The target is the AbiEi antitoxin C-terminal domain-containing protein from Leucobacter: MRPVAWPETPRVRLSALAPWLEERYVAIGLTAAWVWGAARSPGDPLQCSTVGRKRPPARRAPGVAVHEHALAAADFVRIGRESVTTQMRTLCDLLRSAGTFGVESRVACRILLAREPGGRRTVQAALDAGSSRHRRIATARLASL

The starting antibody Fv, with VH and VL each numbered sequentially: VH: EVQLQESGAELMKPGASVKISCKATGYTSTRLYIEWIKQRPGHSLEWIGEIDVEDGETYYNEKVKGKVTFTADASSNTAYMQLSSLTSEDSAVYYCARGLSYLDYWGQGTTLTVSS VL: DIELTQSPATLSVTPGDSVSLSCRASQSVHYLLHWYQQKSHESPRLLIKYASESVSGIPSRFSGSGSGTDFTLSINSVETEDFGVYFCQQGMGETLTFGGGTKLDIK

All structures and binding outcomes here are computer predictions, not measurements.

Problem: VH R31, in CDR-H1, rests against target S132 and forms a backbone-to-backbone hydrogen bond with target D128. Is R31Y affinity-enhancing, affinity-reducing or affinity-neutral?

Solution: Affinity-reducing, as predicted. Tyrosine meets target S131 and S132, but the D128 bond disappears, as does the salt bridge from VH E35 to target R136. These losses may outweigh contacts gained elsewhere. The start remains the running best.

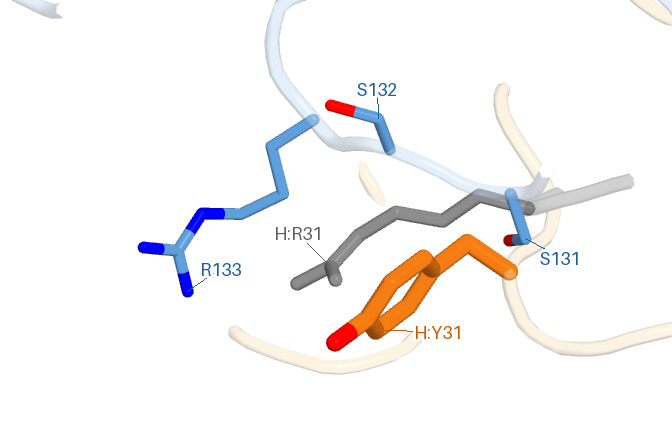
VH R31Y beside target S131, S132 and R133, with the old side chain gray, the new one orange and target residues blue. These views use one predicted model apiece and draw its polar contacts as dashes; the description keeps to bonds found in a majority of the models.

Problem: VL Y31, in CDR-L1, lies against the target's helical residues R120 and A143. Would Y31S hurt binding?

Solution: Yes, it is predicted to hurt badly. No reliable bound arrangement emerges. Serine is probably too short to cover this surface.

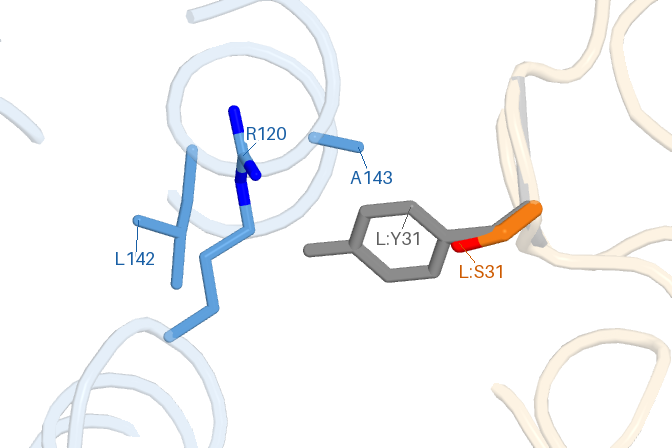
VL Y31S overlaid on the earlier pose, near target R120 and A143.

Problem: What's the verdict on VL Y31F, which keeps the ring that meets target R120 and A143 but removes its hydroxyl?

Solution: Unfavourable, with much weaker predicted binding. The antibody cannot be placed confidently. The hydroxyl seems to matter, although the starting contacts do not show why.

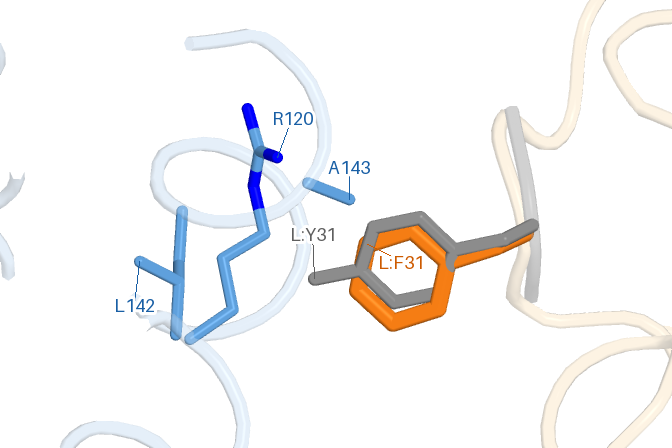
VL Y31F overlaid on the earlier pose, near target R120 and A143.

Problem: VL Y31K puts a flexible, positive side chain at that same contact. Is this mutant an improvement or a regression over the running best?

Solution: A large predicted regression, with uncertain docking. Lysine lacks the ring and may also repel target R120.

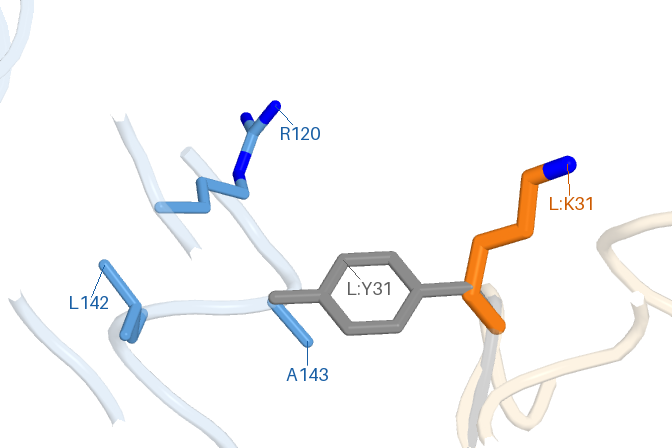
VL Y31K overlaid on the earlier pose, near target R120 and A143.

Problem: VL Y31F/M92N changes both that tyrosine and the CDR-L3 methionine touching target A140. Would dropping this mutant mean missing a better binder?

Solution: No, predicted binding declines sharply, and the pose is unresolved. Y31F alone already does this, so the effect of M92N is unknown.

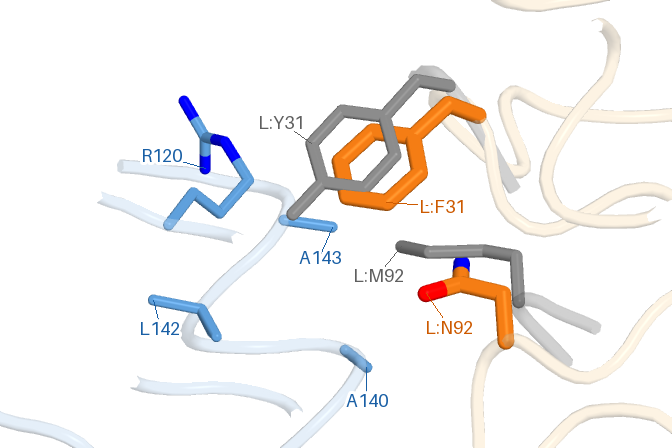
VL Y31F/M92N with target R120, A140 and A143.

Problem: VH L100, in CDR-H3, sits against target D128. Does L100F enhance affinity, reduce it or leave it unchanged?

Solution: It greatly reduces predicted affinity. There is no dependable complex to inspect, but a bulky, rigid ring may not fit where leucine does.

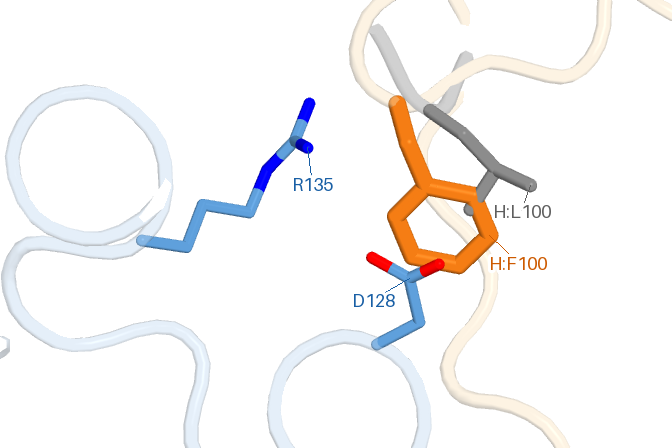
VH L100F overlaid on the earlier pose, near target D128 and R135.

Problem: VL H30, in CDR-L1, covers target A143 and S144. Would H30G hurt how the binder sticks?

Solution: Yes, the expected loss is large, and no convincing pose remains. Glycine removes the contacting side chain and may loosen the loop.

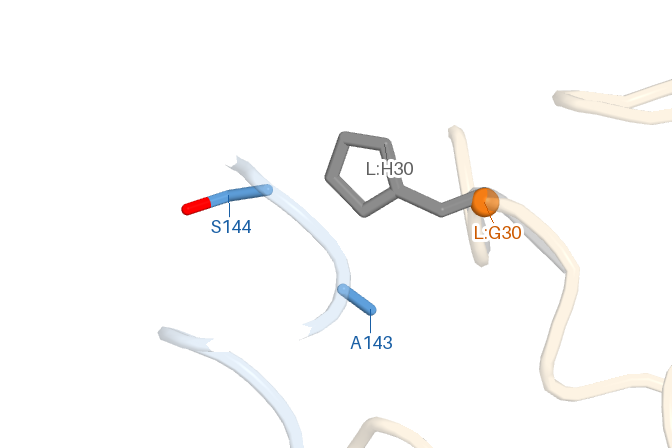
VL H30G overlaid on the earlier pose, near target A143 and S144.

Problem: What's the verdict on VL H30Y, at the same contact with target A143 and S144?

Solution: Favourable: predicted binding improves. Tyrosine touches the same residues, and its larger ring plausibly covers their small side chains more fully. This mutant becomes the running best.

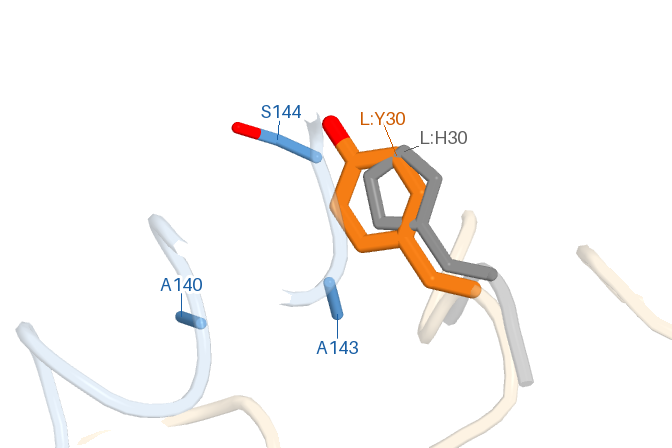
VL H30Y with target A140, A143 and S144.

Problem: VL V29, in CDR-L1, has no persistent target contact, while VL L96, in CDR-L3, leans on target R136. Is V29I/L96W an improvement or a regression?

Solution: A predicted improvement, and both edits carry forward. I29 still makes no lasting contact, and W96 meets target R136. Elsewhere, VH R31 reaches target A129, VH R31 and Y33 gain hydrogen bonds to the target's G130 backbone, and VH G99 loses its backbone bond to target R135. Tryptophan's broad aromatic face may suit a positive arginine, but neither edit can be credited alone.

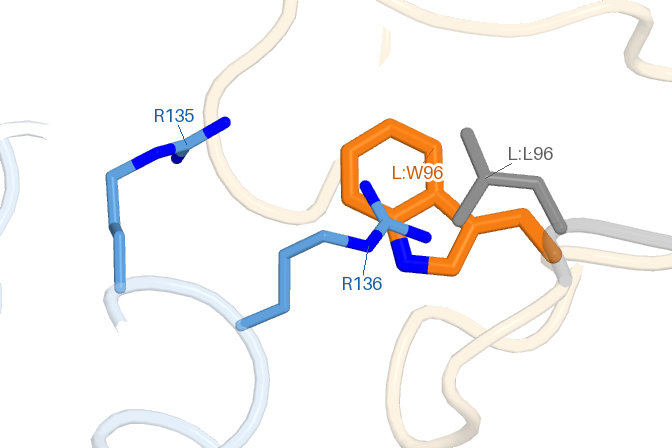
VL L96W with target R135 and R136.

Problem: VH Y33, in CDR-H1, bonds to the target's G130 backbone and lies against its S132 and R135. VH G99, in CDR-H3, grazes that arginine. If I set Y33D/G99E aside, do I miss a better binder?

Solution: No, computed binding falls steeply, leaving no trustworthy pose. Losing the ring, stiffening the loop or crowding acids near VH E35 and E50 could each contribute.

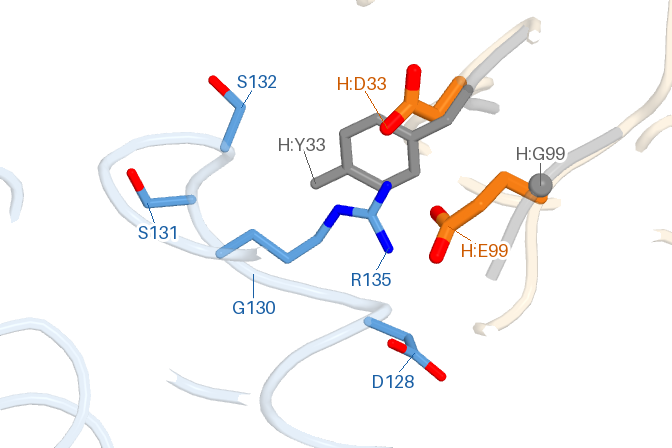
VH Y33D/G99E overlaid on the earlier pose, near target G130, S132 and R135.

Problem: VL Y31 still contacts target R120 and A143. Is Y31H affinity-enhancing, affinity-reducing or affinity-neutral?

Solution: Affinity-reducing, as modelled. Histidine keeps A143 but loses R120, suggesting that the smaller ring cannot span both.

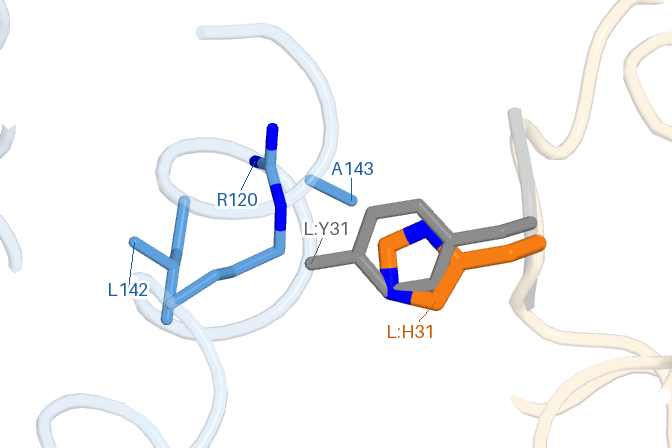
VL Y31H with target R120, L142 and A143.

Problem: Would VL Y31N, which swaps that same tyrosine for a short amide, hurt binding?

Solution: Yes, it is predicted to hurt. Asparagine loses target R120 and only brushes A143. Polarity alone apparently cannot replace tyrosine.

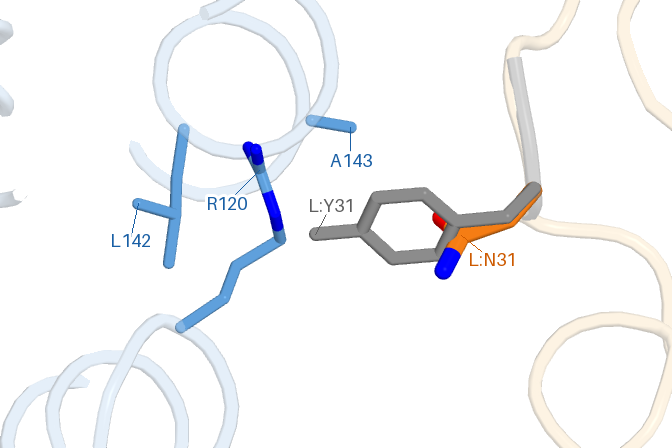
VL Y31N with target R120, L142 and A143.

Problem: VH R31 now touches target A129 and G130, bonding to the latter's backbone. VH D55, in CDR-H2, skims target S132. What's the verdict on R31I/D55E?

Solution: Unfavourable, with far weaker binding expected. I31 keeps only the packing against target G130, E55 stays marginal, and VH D52 loses its packing against target S132. Isoleucine's side chain cannot donate a hydrogen bond, a possible cause, though the edits are not tested separately.

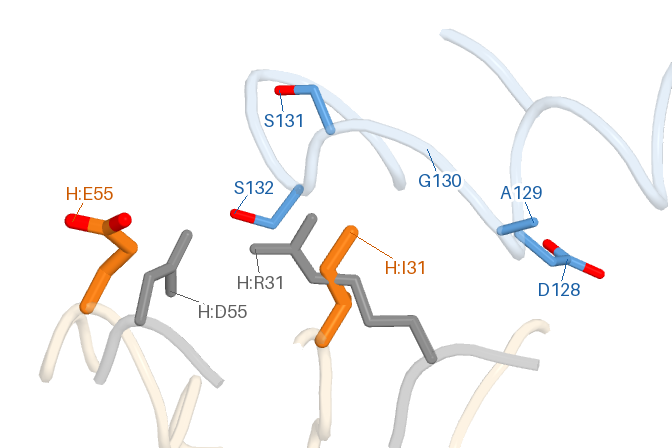
VH R31I/D55E with target A129, G130 and S132.

Problem: VL L32, in CDR-L1, nestles against target T139 and A143. Is L32I an improvement or a regression over the running best?

Solution: A large predicted regression. Isoleucine has the same partners, so the contacts do not explain it. Branching nearer the backbone may disturb the fit.

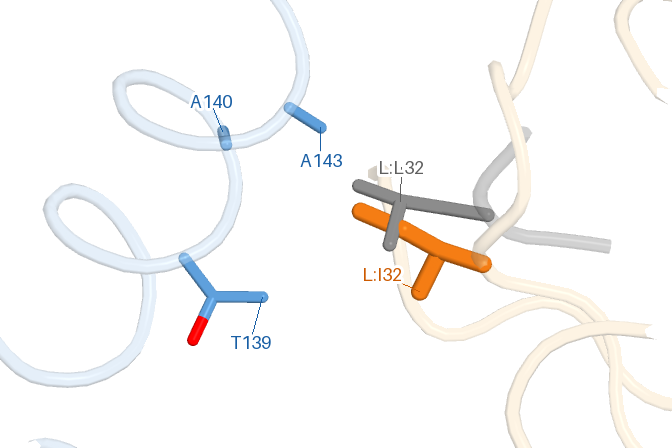
VL L32I with target T139, A140 and A143.

Problem: VH Y33R replaces the tyrosine contacting target G130, S132 and R135. Would leaving it off the panel mean missing a better binder?

Solution: Yes, keep it; it is predicted to bind better. Arginine retains those contacts and adds hydrogen bonds to target S132 and the target's D128 backbone. Its reach and multiple donors probably outweigh repulsion from nearby target R135. It joins the running best.

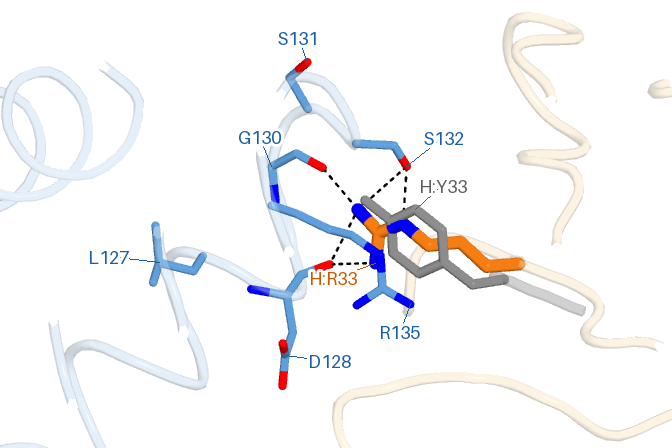
VH Y33R with target D128, G130, S132 and R135.

The overall best combines VH Y33R with VL V29I/H30Y/L96W and is predicted to bind far better than the start: VH: EVQLQESGAELMKPGASVKISCKATGYTSTRLRIEWIKQRPGHSLEWIGEIDVEDGETYYNEKVKGKVTFTADASSNTAYMQLSSLTSEDSAVYYCARGLSYLDYWGQGTTLTVSS VL: DIELTQSPATLSVTPGDSVSLSCRASQSIYYLLHWYQQKSHESPRLLIKYASESVSGIPSRFSGSGSGTDFTLSINSVETEDFGVYFCQQGMGETWTFGGGTKLDIK

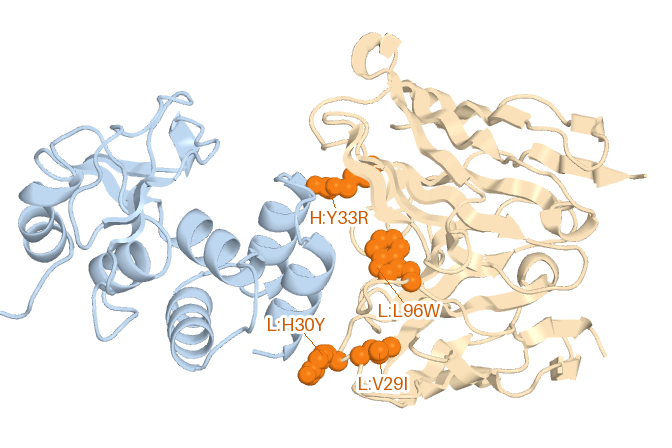
The final complex, with the target pale blue, the binder pale orange and the changed side chains as orange spheres.

What does this target want? Along its D128 to S132 stretch, the predictions favour long hydrogen-bond donors, with arginine at VH 31 and 33, while VH D52 and Y59 also engage target S132. Target R135 and R136 pair with the acids VH E35 and E50, and R136 also rests against VH W47 and VL W96, the latter tested only alongside VL I29.

On the helical surface around target A143, the predictions favour tyrosine at VL 30 and 31 and leucine at VL 32. They argue against glycine at VL 30, any tested replacement of VL Y31, tyrosine at VH 31, and the VH pairs R31I/D55E and Y33D/G99E. Even mild-looking edits deserve caution: VL Y31F, VL L32I and VH L100F each carry a large predicted cost.